The target is the bacterial alginate biosynthesis protein AlgA.

Target sequence: MIRLEGHAIPAHEPTSDERPWGAWELLGMGPNYKVKRLVIRPGHRLSLQYHHHRSEHWVVVQGEALVQRGDETLHLKPDEGCYIPARVAHRVANPGPELLVIVEVQFGHCREDDIVRIEDDYGRATPAR

Starting minibinder sequence: EEEEFIKLLEKNEDELLELYAEVFRRVYEKMKKDPEKYGASPEIIETFLEIYLKFRKVIEKRR

This is the structural model for those sequences.
Amino acid sequence: MIRLEGHAIPAHEPTSDERPWGAWELLGMGPNYKVKRLVIRPGHRLSLQYHHHRSEHWVVVQGEALVQRGDETLHLKPDEGCYIPARVAHRVANPGPELLVIVEVQFGHCREDDIVRIEDDYGRATPAR
Amino acid sequence: EEEEFIKLLEKNEDELLELYAEVFRRVYEKMKKDPEKYGASPEIIETFLEIYLKFRKVIEKRR
């Protein structure tokens, strides 16, 4: 398991989770950020969502990503990334045949209850807050 | 699919650490050069450098 040095992760903080689209793992955190690895299965995508109190920076490590950011569509290859401002609807999809690996930095108020899902292939969409 | 997912998890951690570190270094340099493109305030730029340095520390400890 890969972990960044220096910052202890609180015992109650989830460090990984299995999701319908794949899985994520917390690599580390600081006072106002979290770093996660996302692994996304071929042909799957995350929910279309936004956050009120955090921005996100995504960088593709392996595979290729199709990103929706507001009205824009981005196609990202390894070493490419993008910035997702707070309150901007976004979704990443894996259109390819291999696993998509992304490193995500969440910056700001990084709480799981700050997710507003608009569209969800797996039936998890919630009303906007 | 699941087999490929398991193979990714079994990949050499040192190789993955180098990939993550290099990615953060490159993004940090791009943020410095064109901060508006990346929504990068000075605080965000410093955060990316900090993350890079943390990856480097882990890599150096493994040597």

All structures and binding outcomes described here are computed predictions, not laboratory measurements.

The first step applies G39S/V58R to the starting binder, the initial reference. Its loop residue G39 grazes target H57 and Y83, while V58 in helix 3 rests on target L4 and E5. After these changes, the binder is predicted to bind more loosely. The variant cannot be placed reliably on the target, so its contacts offer no explanation.

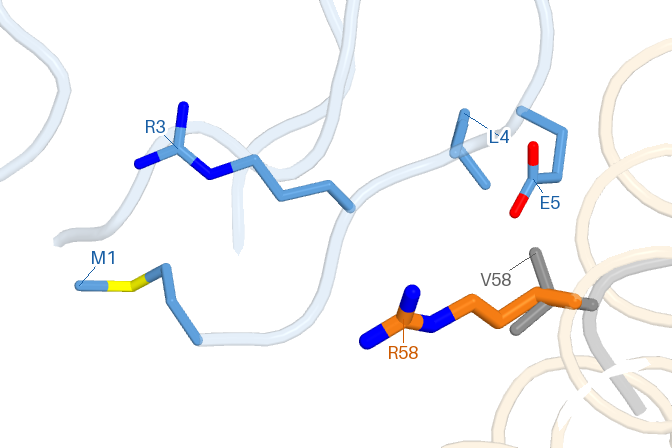
Binder change V58R beside target L4 and E5, with the old side chain in gray, the new one in orange and target residues in blue. These views use one predicted model apiece and draw its polar contacts as dashes; only those that persist from model to model count as bonds in the text.

Next comes E13T/T47A. Binder E13, in a loop, lies against target M1 and I2 and hydrogen-bonds to the M1 backbone; T47 in helix 3 meets target Y33 and F107. Swapping in the pair is predicted to leave a weaker binder. Its pose is uncertain, but both side chains are shorter and may no longer reach their partners.

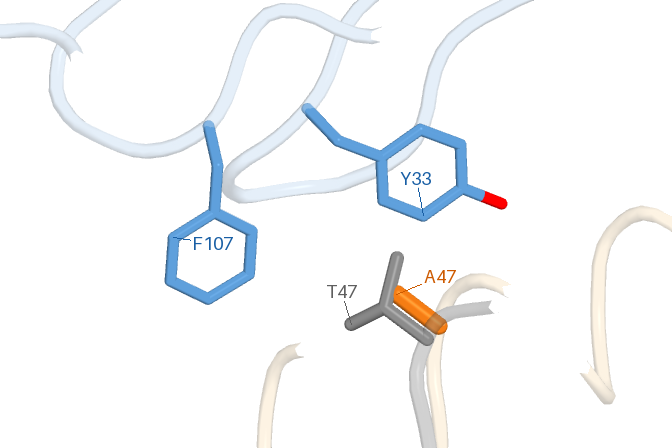
Binder change T47A with target Y33 and F107.

F5L/F48L replaces two aromatic rings: binder F5 in helix 1 touches target V39 and L99, and F48 in helix 3 touches target H57 and V105. Introduced into the reference, the pair produces a large loss in predicted binding. No dependable pose emerges. Leucine may fill less of the space a ring occupies, though either position could be responsible.

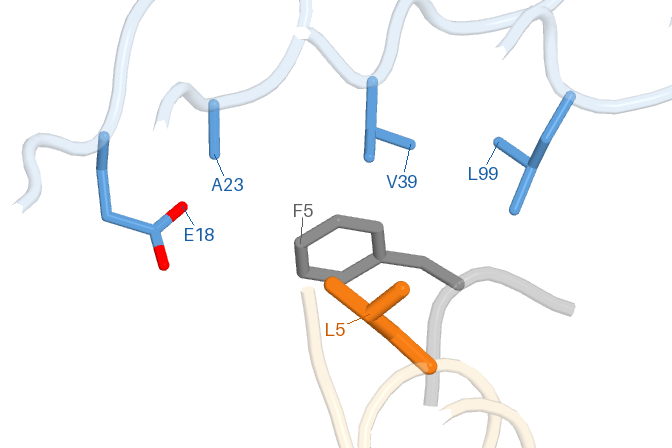
Binder change F5L, laid onto the earlier design's pose, near target V39 and L99.

E43N/K54L alters helix 3, where E43 hydrogen-bonds to target N32, and K54 lies on target L4 and hydrogen-bonds to Y33. Once the changes are introduced, the modelled interaction weakens. N43 only brushes target N32, and L54 contacts target L4 and G6. The new packing probably fails to repay the lost polar contacts.

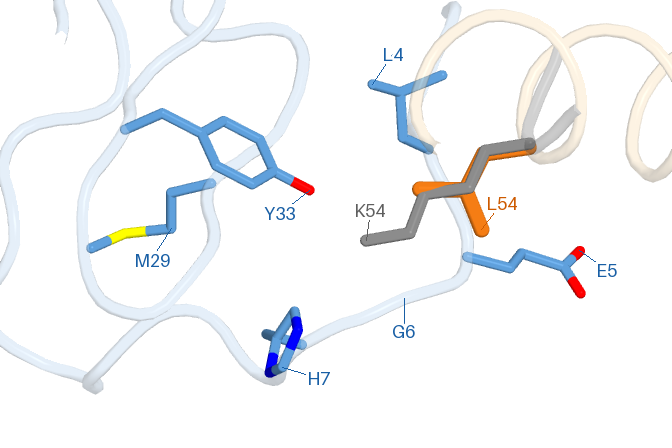
Binder change K54L among target L4, G6 and Y33.

E1N/V27T changes the binder's first residue, which forms a salt bridge with target R41, and a helix 2 valine resting on target V59. After this step, the binder is expected to bind far more tightly, and the variant becomes the reference. N1 has no lasting contact, while the similarly shaped T27 stays on target V59. Binder E2 takes over the bridge to R41, and binder Y20 and F24 gain packing against target R37 and V35, respectively. Helix 2 may be seated better, but neither change can be credited alone.

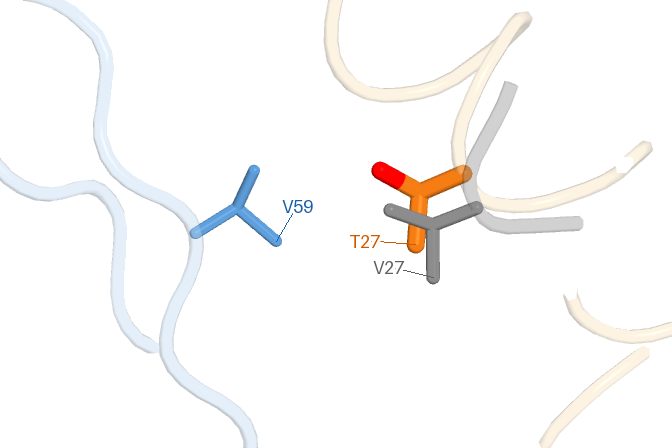
Binder change V27T against target V59.

In I6L/E43R, binder I6 in helix 1 has no regular target partner, and E43 hydrogen-bonds to target N32. The swap is expected to leave a roughly equally good binder, so the reference stands. L6 also lacks a partner, R43 hardly reaches target N32, and the bridge from binder E2 to target R41 disappears. These two polar links appear dispensable.

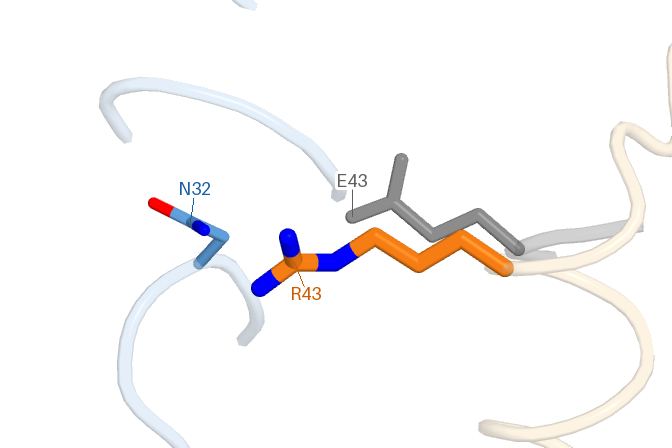
Binder change E43R beside target N32.

F48W/I51D concerns two helix 3 residues: F48 lies on target H57, V105 and F107, and I51 on target Y33, V35 and V105. In the reference, these changes produce a large loss in computed binding. The pose is unresolved. Burying aspartate among nonpolar groups is probably costly, and tryptophan may also crowd its site.

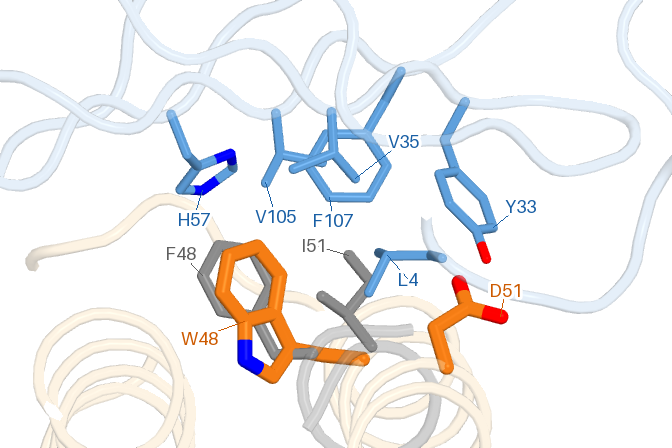
Binder changes F48W/I51D, laid onto the earlier design's pose, with target Y33, V35, H57, V105 and F107.

The next step is L16E/G39H. Binder L16 in helix 2 has only glancing contact with target I2, as G39 does with target H57 and Y83. Once both changes are made, the predicted interaction strengthens, and they are carried forward. E16 forms a salt bridge with target R37, while H39 lies against target Y83 and makes a backbone hydrogen bond to H57.

The pose also shifts. Binder F5 leaves target L99 for L27, G28 and Y33, and binder E2 and E13 lose their polar links to target R41 and M1. New anchors near both ends of helix 2 plausibly outweigh these losses.

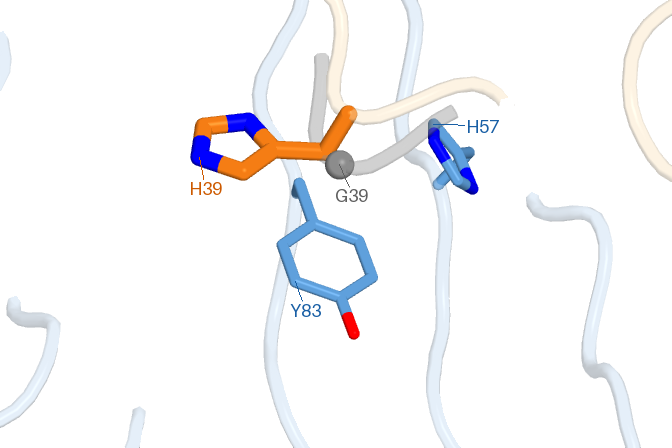
Binder change G39H with target H57 and Y83.

E50R/I51Q alters neighbours in helix 3. E50 both touches and hydrogen-bonds to target Y33, while I51 covers target Y33, V35 and V105. After these changes, the binder is predicted to bind much more loosely. No trustworthy pose is available, but polar glutamine probably suits the valine patch poorly, and arginine may disrupt the bond to the tyrosine.

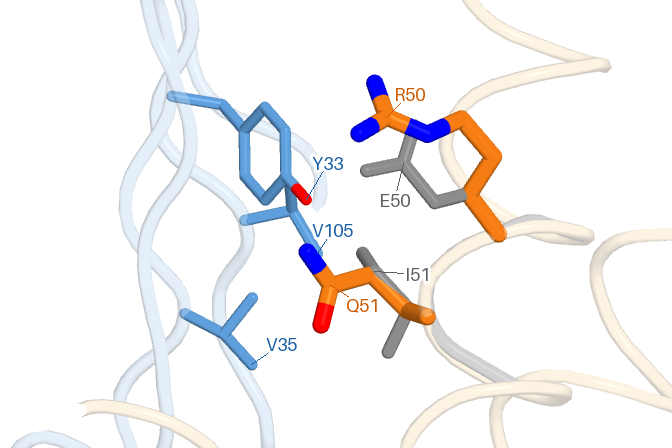
Binder changes E50R/I51Q, laid onto the earlier design's pose, with target Y33, V35 and V105.

In V23M/K54W, binder V23 in helix 2 sits on target V59, and K54 now only skims target Y33. Swapping in the larger residues is predicted to give a weaker binder. M23 reaches target V59 and V103, and W54 lies on target Y33. However, the pose moves: binder F5 loses target Y33, and binder L8 loses target L26 and L27. The added bulk seems to gain local contact at the expense of helix 1.

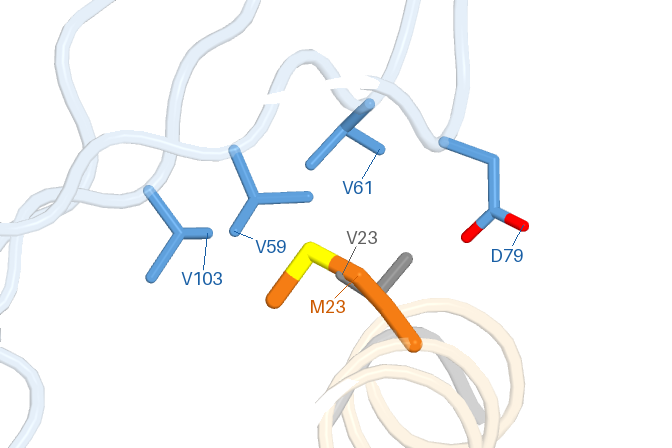
Binder change V23M near target V59, V61 and V103.

L8I/H39L changes a helix 1 leucine nestled against target T15, L26, L27 and G28, and the loop histidine engaging target H57 and Y83. Introduced into the reference, the pair produces a loss in predicted binding. I8 no longer reaches target T15. L39 still touches target Y83, but binder positions 38 and 39 both lose their backbone hydrogen bonds to H57, and binder F5 and L9 leave target L27. Hydrophobicity alone apparently cannot preserve the fit.

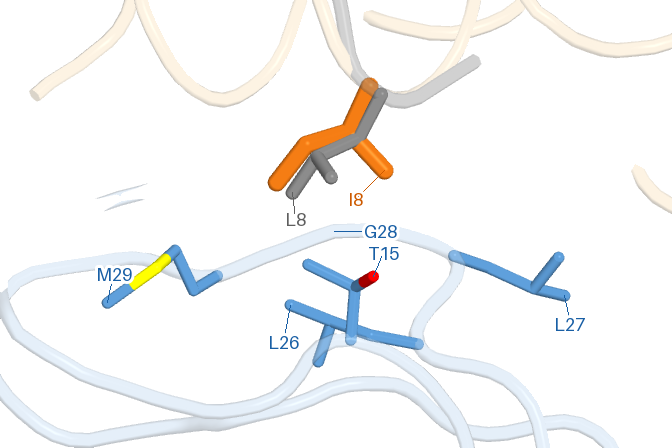
Binder change L8I with target T15, L26, L27 and G28.

I51P/F55D replaces the isoleucine on target Y33, V35 and V105, along with helix 3 residue F55, which now touches target L27. Once these are introduced, the modelled interaction weakens sharply. The variant has no well-defined placement. Proline probably distorts the helix, while aspartate brings charge to a nonpolar contact.

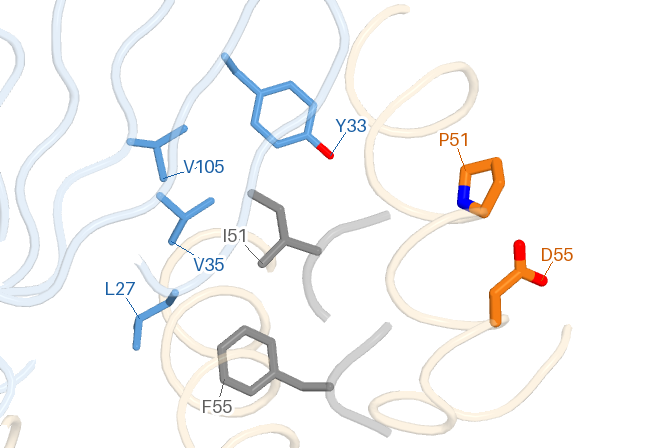
Binder changes I51P/F55D, laid onto the earlier design's pose, with target L27, Y33, V35 and V105.

In F5I/Y38N, binder F5 spans target L27, G28, M29 and Y33, and loop residue Y38 makes a backbone hydrogen bond to target H57. After the changes, the binder is expected to bind about as before, and the reference is retained. I5 only grazes target V39 and R41, as N38 does target H57. In a shifted pose, binder L8 loses target T15, L26 and L27, but binder L9 gains target R37 and E13 regains target M1. This alternative seating of helix 1 may compensate.

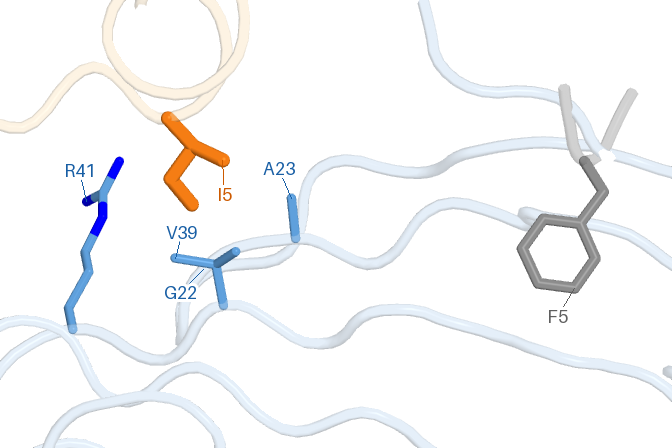
Binder change F5I near target V39 and R41, with the old binder laid onto the new pose.

M31S/I51D changes a helix 2 methionine lying on target H57 and the isoleucine over target Y33, V35 and V105. The swap is expected to leave a far weaker binder. No reliable pose results. Losing methionine may matter, but the recurring large loss whenever I51 is replaced suggests that its hydrophobic contact is important.

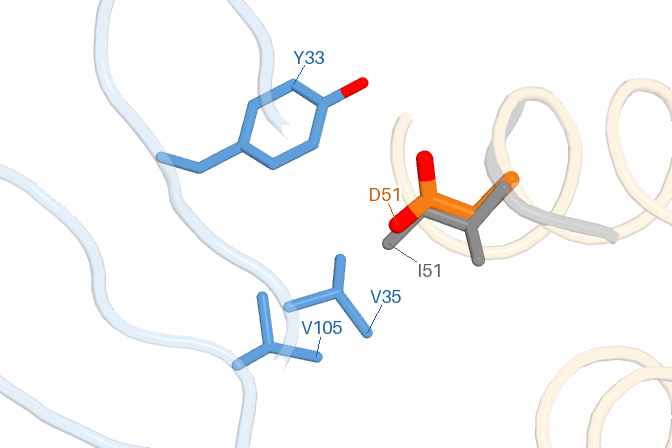
Binder change I51D, laid onto the earlier design's pose, against target Y33, V35 and V105.

Y38Q/I44L involves the loop tyrosine bonded through backbone to target H57, and helix 3 residue I44, which touches target H57 and F107. In the reference, the pair produces essentially no net change in predicted binding and is not kept. Q38 scarcely meets target H57, L44 retains only target F107, and binder H39 loses its backbone hydrogen bond. Some loosening around target H57 seems tolerable.

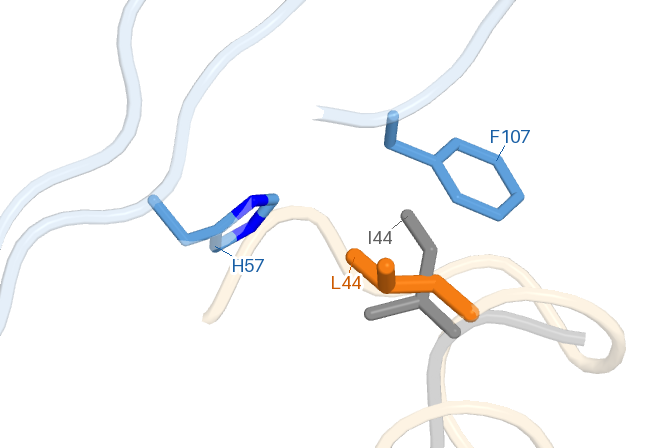
Binder change I44L with target H57 and F107.

Y20A/V23Y redistributes bulk along helix 2. Y20 contacts target L27, R37, V61 and V103 and hydrogen-bonds to R37, while V23 rests on target V59. Once the pair is introduced, the computed interaction weakens greatly. A20 keeps only target V103; Y23 touches target V59 and G81 and hydrogen-bonds to H57. The binder shifts, gaining contacts with target D79 while its F24 loses target V35 and V103. The relocated ring apparently cannot replace the original central packing.

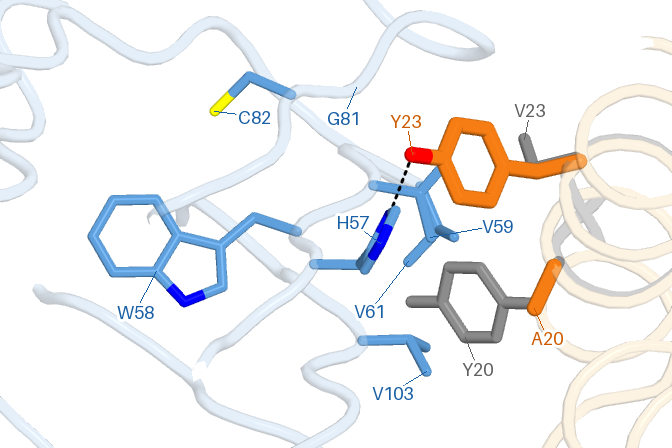
Binder changes Y20A/V23Y with target H57, V59, V61, G81 and V103, the old binder laid onto the new pose.

E16Y/E50Y replaces two binder glutamates, one bridged to target R37 and the other hydrogen-bonded to target Y33. After this step, the binder is predicted to bind less tightly. Y16 and Y50 make only marginal contact with target Q62 and Y33, respectively. Binder F5 also loses target L27, and H39 its bond to target H57. The rings seem to sacrifice polar pairing without adding useful packing.

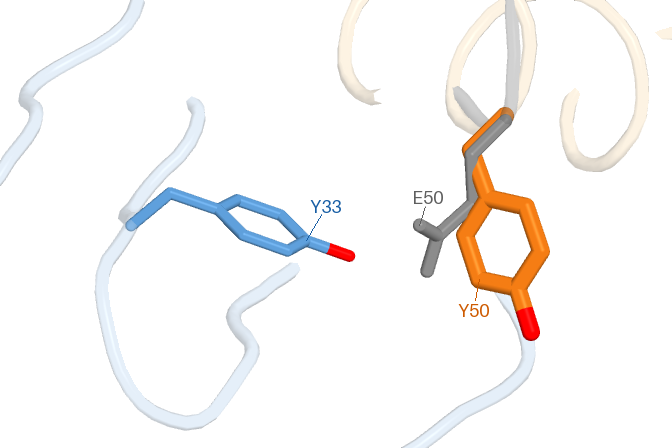
Binder change E50Y beside target Y33.

In F5Y/N12L, binder F5 lies across target L27, G28, M29 and Y33, while loop residue N12 lightly touches target E25, L27 and R37. Swapping in the pair is predicted to give a stronger binder, which becomes the reference. Y5 keeps target G28, M29 and Y33, and L12 settles on target L27, which binder positions 5 and 20 no longer cover. Leucine is plausibly a better neighbour for that nonpolar side chain than asparagine, though tyrosine may contribute too.

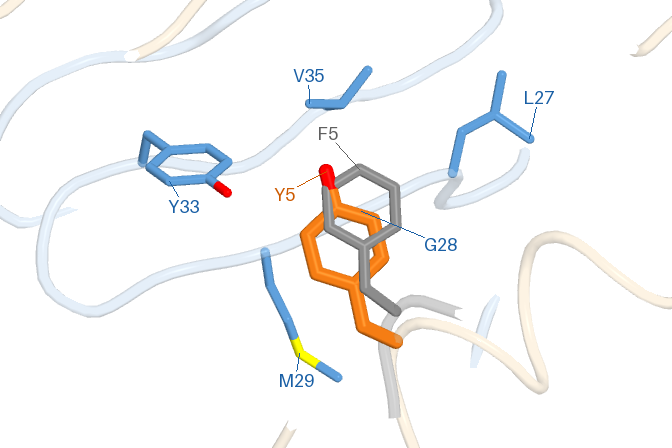
Binder change F5Y with target L27, G28, M29 and Y33.

L8F/E50D enlarges the leucine on target T15, L26, L27 and G28, and shortens the glutamate on target Y33. Introduced into the reference, it produces a large loss in predicted binding. F8 loses target G28, and D50 keeps the hydrogen bond to target Y33 but not the packing. Binder L9 and F24 lose target L27 and V105, respectively, and H39 loses its bond to target H57. Local mismatches in size may spread across the interface.

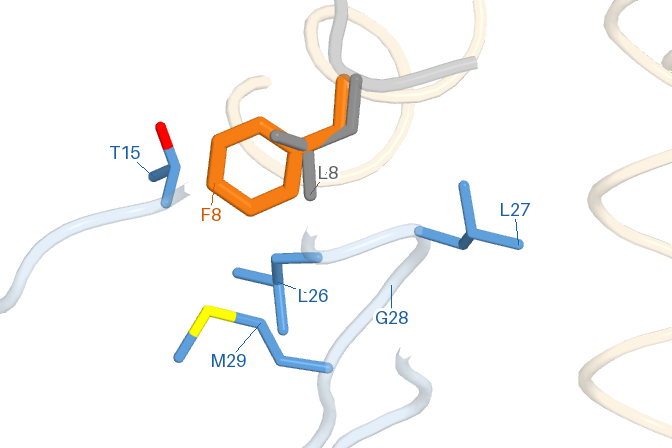
Binder change L8F among target T15, L26, L27 and G28.

The best design of the series carries E1N/F5Y/N12L/L16E/V27T/G39H. It is predicted to bind far better than the start, with a confidently modelled interface.

Final sequence: NEEEYIKLLEKLEDEELELYAEVFRRTYEKMKKDPEKYHASPEIIETFLEIYLKFRKVIEKRR

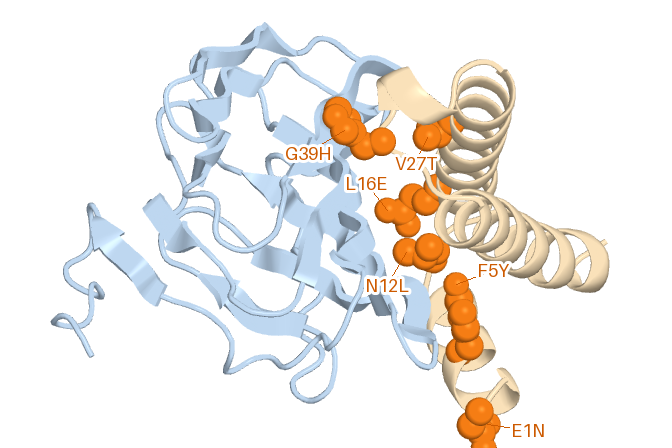
The whole final complex, with the target pale blue, the binder pale orange and side chains that differ from the start as orange spheres.

The predictions favor a binder that covers the hydrophobic strands of AlgA with closely fitting side chains, although the paired changes leave each position's role an inference. At the centre, binder Y20 and F24 supply rings for target V35, V61, V103 and V105, with compact V23 beside them. Aromatic F48 and aliphatic I51 extend this cover to target H57, F107 and Y33. Leucines at binder positions 8, 9 and 12 suit target L27, and tyrosine fits at the more adaptable position 5.

Around this core, the predictions favor binder glutamates at 16 and 50 for target R37 and Y33, and histidine at 39 against target Y83, while basic R26 and K30 pair with target D79. Binder N1 and T27 together bring a large predicted gain, possibly indirectly, and positions 6, 38, 43 and 44 tolerate some variation. The changes to avoid are polar residues or proline at 51, extra bulk at 23, loss of the ring at 20, and replacement of binder L8, F48 or E50, even by a close chemical relative.